# Nanobody substitutions at a helical site on a FliG domain protein

A tyrosine was the only aromatic residue in the leucine-rich, largely helical site examined on the target, a FliG C-terminal domain-containing protein. All structures and binding effects described here were computed, not measured.

Target sequence: MSDLVDFEDLRDLDGSDLRAVLDQVSTEQLLSAMAGTPPGLRRLLLTKLSSSSAVQLEAQINAYGTVSFESAKNAQRALVDALCRLSRAGQVAFDDPEDMVA

Starting nanobody, numbered sequentially rather than by an antibody scheme: EVQLVESGGGLVQPGGSLRLSCAASGRLDNINRMGWFRQAPGKGRELVASILSFNGETYYPDSVEGRFTISRDNAKRMVYLQMNSLRAEDTAVYYCAALRFFSDIDEPDYWGQGTQVTVSS

The two are predicted to dock like this:
Amino acid sequence: MSDLVDFEDLRDLDGSDLRAVLDQVSTEQLLSAMAGTPPGLRRLLLTKLSSSSAVQLEAQINAYGTVSFESAKNAQRALVDALCRLSRAGQVAFDDPEDMVA
Amino acid sequence: EVQLVESGGGLVQPGGSLRLSCAASGRLDNINRMGWFRQAPGKGRELVASILSFNGETYYPDSVEGRFTISRDNAKRMVYLQMNSLRAEDTAVYYCAALRFFSDIDEPDYWGQGTQVTVSS
């Protein structure tokens, strides 16, 4: 995982790339990460998804409930790892700072 | 990938009961929902039960509500459909299905090969 990439960098993805990253983790990781996301960022990410996906994800986040800080951070780290992996494989359009430094 | 194998289908009299089983293998951690669909002759597939992976919440259409129960055994990687008070209109091929989070319920990512249920006197 690149120390230069944060969970908030997901806002830089278009909708299809965001969905691809979200599909890389377990359902529990997805819900934990999103439940622990600040409402503004969470709303922004949801707007990138199709209406049906956004409604489904939001409903399950609400049903999942509150999560501990540690659980949310671990899950968010898994999503950052997925972003970096997909970016290095050329599967999403994201400029990983670690790849650009070289 | 996910592989689904159904079993437990057969011939049953009206008012009878039958329990279907679905053995799942492969990568299941990104599966958000498991479900049972059925397809009667000359008709499309329709959802008859689903269960959410994270909390076990279930859904049933009105046609089977109160008669069918979906459940799962995570240790055995099994999903079940208990069908009670069976009627002739329940006759169909029943399919186990698995959905990733962002998949449409009408387009499951993985299907089993189906098991026949026939309700006849």

Each variant was made from the current lead, initially the starting nanobody, and its substitutions were carried forward only if the prediction improved. All substitutions were in the binder.

## 1. F54→A and F101→L

Combining F54→A in CDR2 with F101→L in CDR3 was predicted to be strongly deleterious. Binder F54 had rested against target L31, Q60, A63 and Y64, and binder F101 against target T27, L30, L31, Q56, L57 and Q60. The variant could not be placed reliably. Lost nonpolar contact was a plausible cause, but the two effects could not be separated.

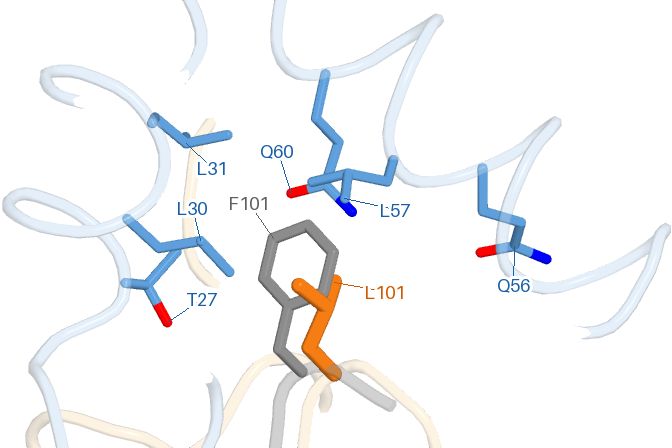
F101→L is shown with the old side chain in gray, the new one in orange, and target T27, L30, L31, Q56, L57 and Q60 in blue. Throughout, dashed lines are the polar contacts of just the one model drawn; a bond that most other predictions lack is treated as absent in the text.

## 2. D29→N and I31→Y

With D29→N and I31→Y in CDR1, the nanobody was less likely to bind, by the model. Binder D29 had lain against target S26 and shared a backbone hydrogen bond with target T27, which binder I31 only grazed. No dependable structure emerged to distinguish lost charge from added bulk.

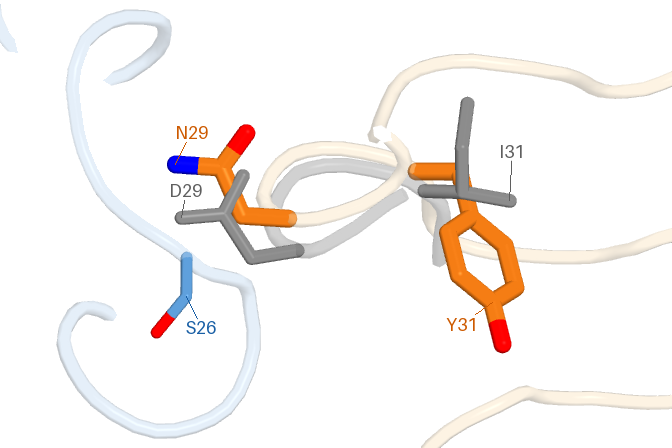
D29→N and I31→Y are shown with target S26.

## 3. L52→V

The modelled interface deteriorated with L52→V in CDR2. Leucine had pressed against target Q60, which the shorter valine scarcely reached. Binder F54 also lost its packing with target A63, and binder F101 with target L31, suggesting that the leucine helped seat both rings.

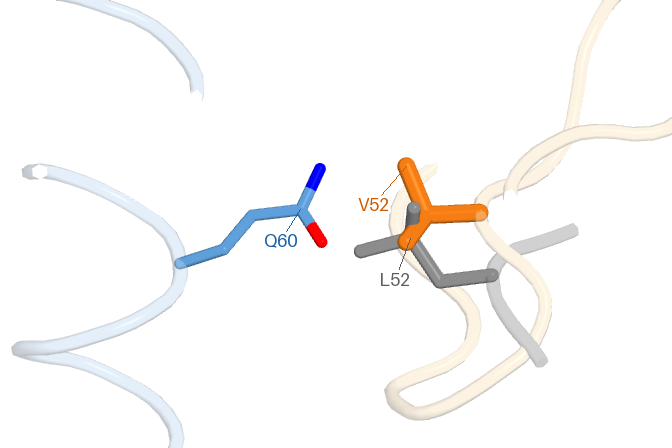
L52→V is shown with target Q60.

## 4. D29→Y

The CDR1 substitution D29→Y was predicted to be deleterious. Tyrosine preserved the contacts with target S26 and T27 and also reached V25, but binder R27 lost its hydrogen bond to the backbone of target Q24. The extra packing may not have compensated for that loss.

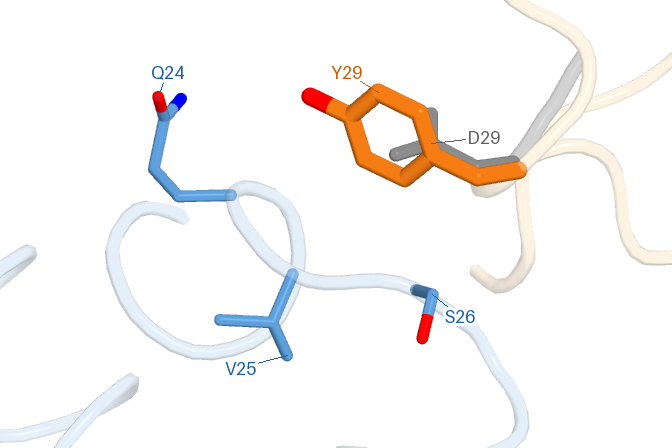
D29→Y is shown with target Q24, V25 and S26.

## 5. D29→H

D29→H made binding less likely, by the model. Aspartate had sat against the target's S26 loop, whereas the histidine variant had no reliable placement. A small, negatively charged side chain may have suited this spot better than a ring.

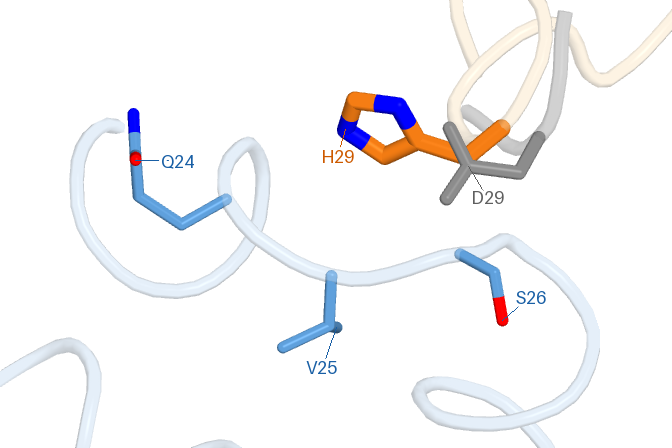
D29→H is shown with target Q24, V25 and S26.

## 6. F102→L

After F102→L in CDR3, the modelled interface deteriorated. Leucine still lay against target R19, L22, L49 and L57, but lost the ring's packing with L30 and S53. Binder F101 also lost its backbone hydrogen bond to target Q56. New hydrogen bonds to target D23, S52 and S53 apparently did not offset the poorer filling of this leucine-lined patch.

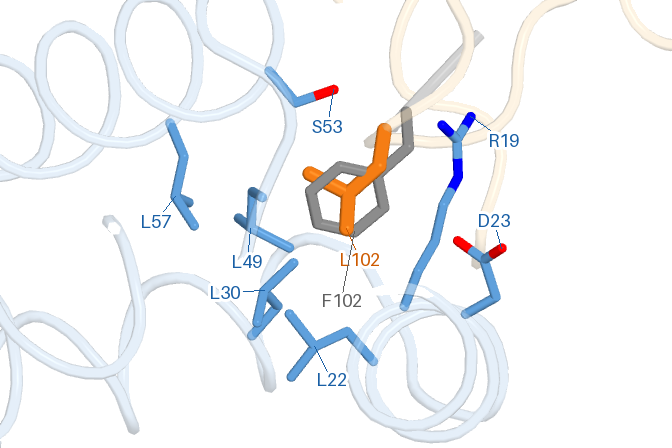
F102→L is shown with target residues including L22, L30, L49 and L57.

## 7. N32→T

N32→T in CDR1 was predicted to be deleterious. Asparagine had made only glancing contact with target T27, Q56 and Q60, and the variant's binding geometry was uncertain. The contacts did not explain the result.

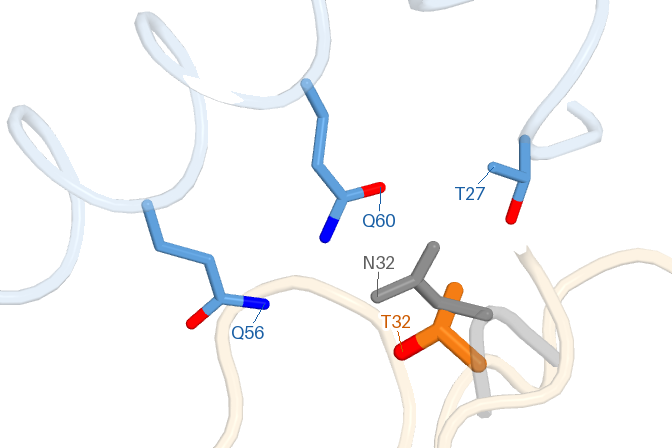
N32→T is shown with target T27, Q56 and Q60.

## 8. I31→V and S103→L

Pairing I31→V in CDR1 with S103→L in CDR3 lowered the modelled likelihood of binding. The isoleucine had merely brushed target T27, and the serine target R19 and Q56. Without a trustworthy structure of the variant, the cause remained unclear.

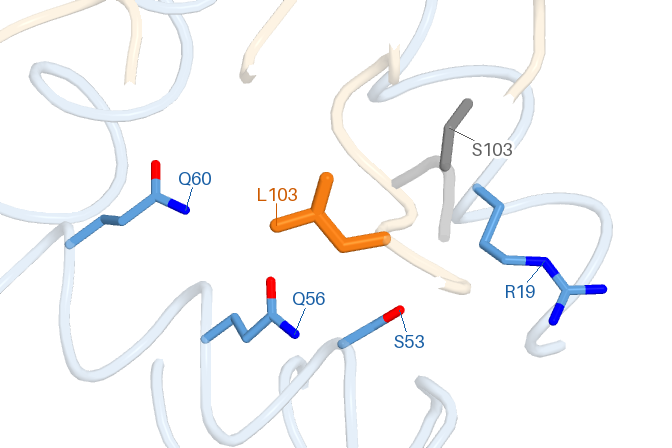
S103→L is shown with target R19, S53, Q56 and Q60.

## 9. L52→E

The predicted effect of L52→E in CDR2 was deleterious. A carboxylate replaced the nonpolar side chain beside target Q60, and the model settled on no clear arrangement. The cost of partly burying a charge may have contributed.

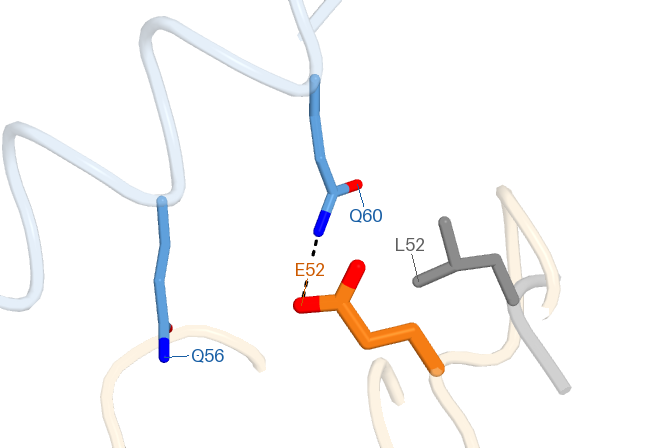
L52→E is shown with target Q56 and Q60.

## 10. N30→G

N30→G in CDR1 left the nanobody far less likely to bind, by the model. Asparagine had only skimmed target D23, V25, S26 and T27, so direct contacts did not account for so large an effect. The variant could not be positioned with confidence, perhaps because glycine loosened the loop.

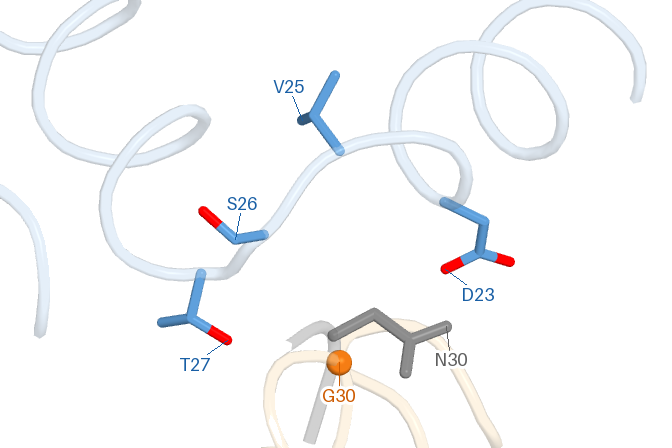
N30→G is shown with target D23, V25, S26 and T27.

## 11. D29→P and F102→M

Together, D29→P in CDR1 and F102→M in CDR3 were predicted to be strongly deleterious. No reliable complex was obtained. Proline restricts the backbone and lacks an amide hydrogen, so it may have disrupted the bond to target T27, while flexible methionine may have fitted the target's leucines less well than the ring. Neither effect was isolated.

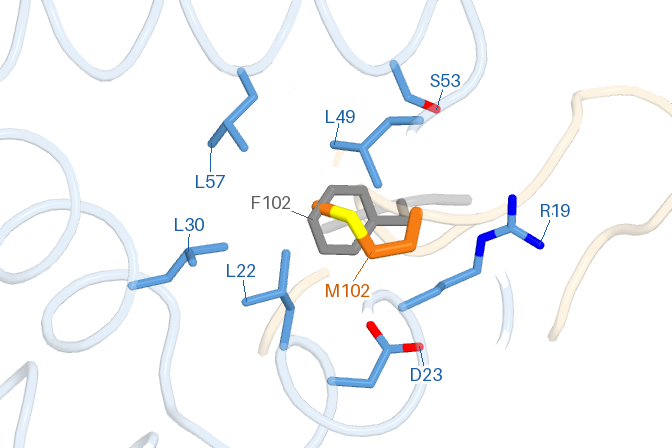
F102→M is shown with target residues including L22, L30, L49 and L57.

## 12. F54→P

Binding became less likely with F54→P in CDR2, by the model. The substitution removed the aromatic ring that had covered target L31, Q60, A63 and Y64, and left the binder's placement uncertain. Shorter reach or an altered loop shape could have been responsible.

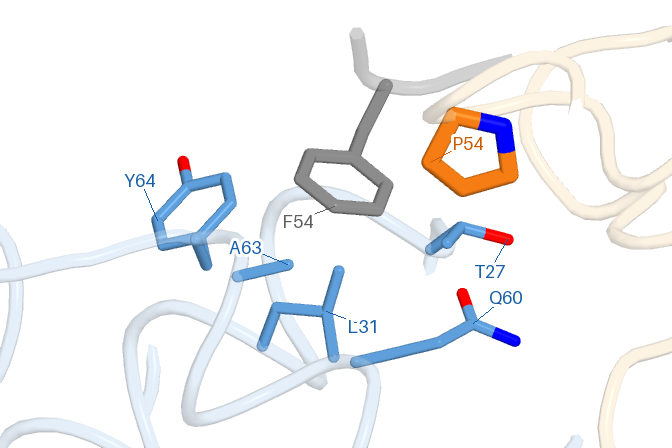
F54→P is shown with target T27, L31, Q60, A63 and Y64.

## 13. I31→L and R33→K

With I31→L and R33→K in CDR1, the modelled interface improved, and this variant became the current lead. Binder L31 formed a backbone hydrogen bond with target T27, which isoleucine had hardly touched. Binder position 33 stayed peripheral, its faint contact shifting from target Q60 to Q56. Removing isoleucine's branch near the backbone may have let the loop settle, although neither substitution could be credited alone.

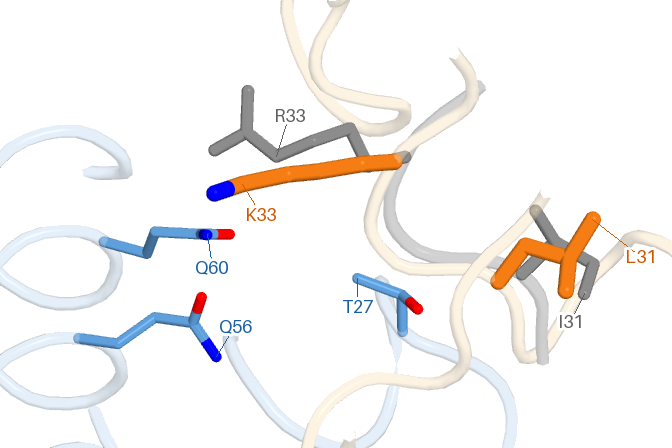
I31→L and R33→K are shown with target T27, Q56 and Q60.

## 14. F54→S and F101→L

Adding F54→S and F101→L to the current lead made binding far less likely, by the model. Both rings had contacted target L31 and Q60, and the variant had no dependable placement. Small, polar serine was probably a poor match for target L31, A63 and Y64, but its share of the effect was unknown.

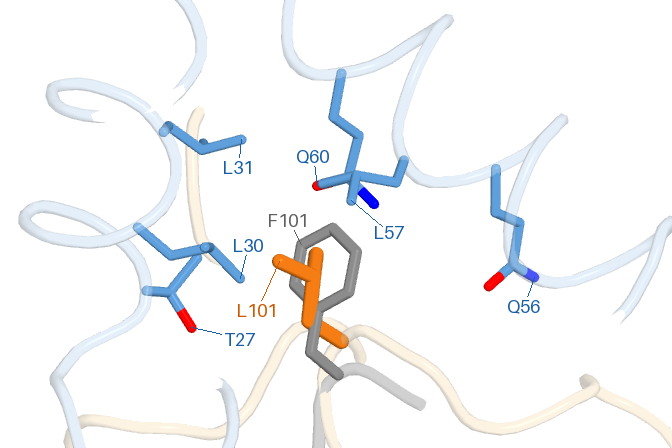
F101→L is shown with target T27, L30, L31, Q56, L57 and Q60.

## 15. L31→Y

L31→Y in the binder's CDR1 was predicted to be strongly deleterious. The leucine had made a backbone hydrogen bond with target T27, whereas the new geometry was unresolved. Tyrosine may have been too bulky for this close approach, consistent with variant 2.

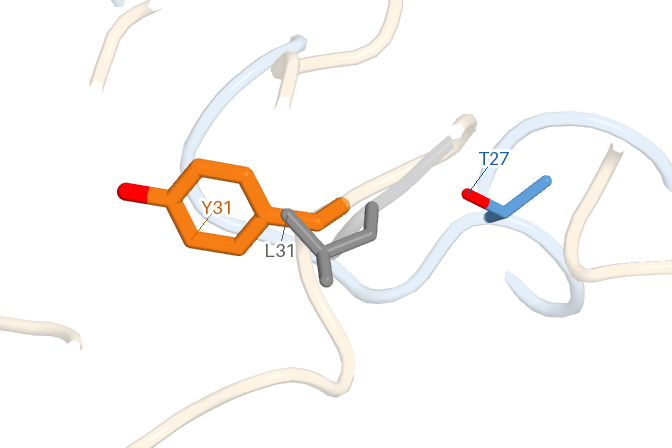
Binder L31→Y is shown with target T27.

## 16. F54→H

F54→H in CDR2 caused the modelled interface to deteriorate. Histidine kept the packing with target L31 but not with Q60, A63 or Y64, and binder L52 no longer leaned on target Q60. As the other substitutions here also suggested, this patch seemed to prefer a large, nonpolar ring.

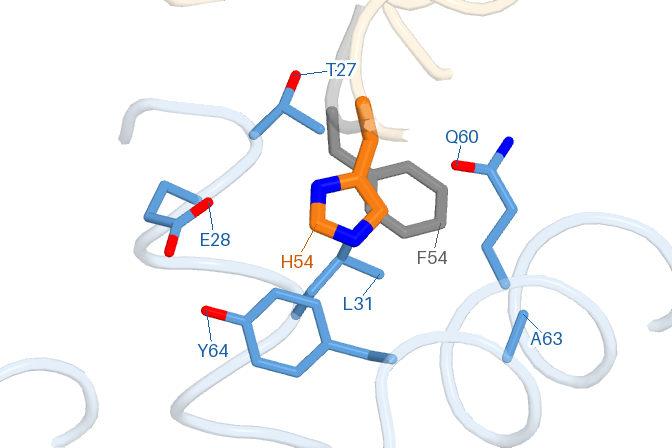
F54→H is shown with target residues including L31, Q60, A63 and Y64.

## 17. F101→P

F101→P in CDR3 was predicted to be strongly beneficial and joined I31→L and R33→K in the current lead. Proline only grazed target T27, L30, Q56, L57 and Q60, giving up the ring's broad packing and the backbone hydrogen bond to Q56. Binder L52 and F54 also lost their packing with target Q60.

The gains lay in CDR1, where binder R27 added hydrogen bonds to the backbone of target D23 and V25, and binder N30 gained a backbone hydrogen bond with target T27. Proline may have stiffened CDR3 while making room for CDR1 to sit closer.

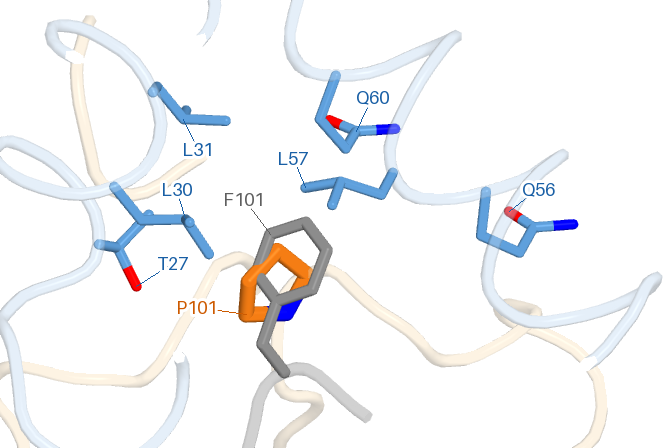
F101→P is shown with target T27, L30, L31, Q56, L57 and Q60.

## 18. R100→N

With R100→N in CDR3, the nanobody was much less likely to bind, by the model. Arginine had formed a salt bridge with target D23, despite lying near the positive charge of target R19. The variant gave no reliable complex, probably because short, neutral asparagine could not replace that bridge.

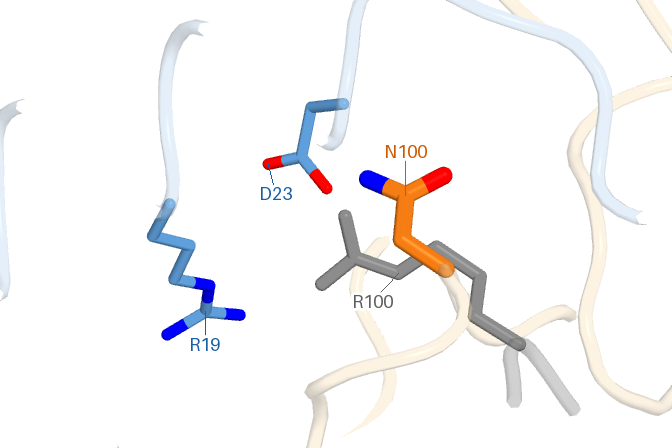
R100→N is shown with target R19 and D23.

## The final design and what the target favored

Variant 17, carrying I31→L, R33→K and F101→P, was the best overall. Its interface was modelled with confidence, and it was predicted to be far more likely to bind than the starting nanobody.

Final sequence: EVQLVESGGGLVQPGGSLRLSCAASGRLDNLNKMGWFRQAPGKGRELVASILSFNGETYYPDSVEGRFTISRDNAKRMVYLQMNSLRAEDTAVYYCAALRPFSDIDEPDYWGQGTQVTVSS

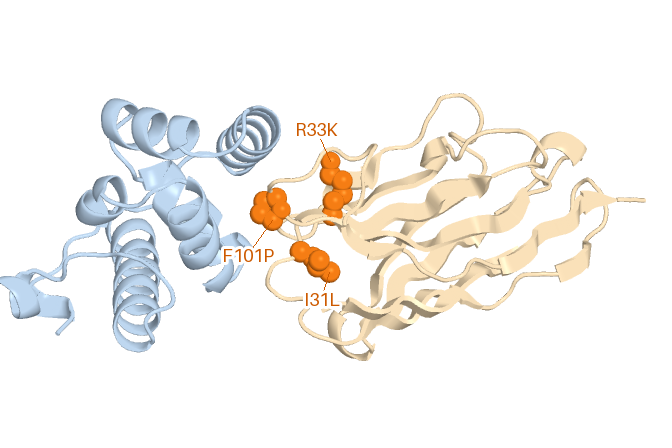
The final complex is shown with the target in pale blue, the binder in pale orange and the substituted side chains as orange spheres.

The predictions favored large, nonpolar rings at binder positions 54 and 102. F54 covered target L31, A63 and Y64, while F102 lay among target R19, L22, L30, L49, S53 and L57. They also favored a long, positive side chain at binder position 100, opposite target D23.

CDR1 supplied hydrogen bonds that mostly involved backbone atoms. Binder R27 engaged the target backbone from D23 to V25, binder D29, N30 and L31 engaged target T27, and binder N32 bonded to target Q60. At binder position 101, proline was preferred to phenylalanine despite its sparse contacts, so extensive packing did not by itself mark a residue as essential.

The predictions argued against smaller or more polar replacements at binder positions 52, 54 and 102, aromatic rings at 29 and 31, glycine at 30, threonine at 32, and loss of the arginine at 100.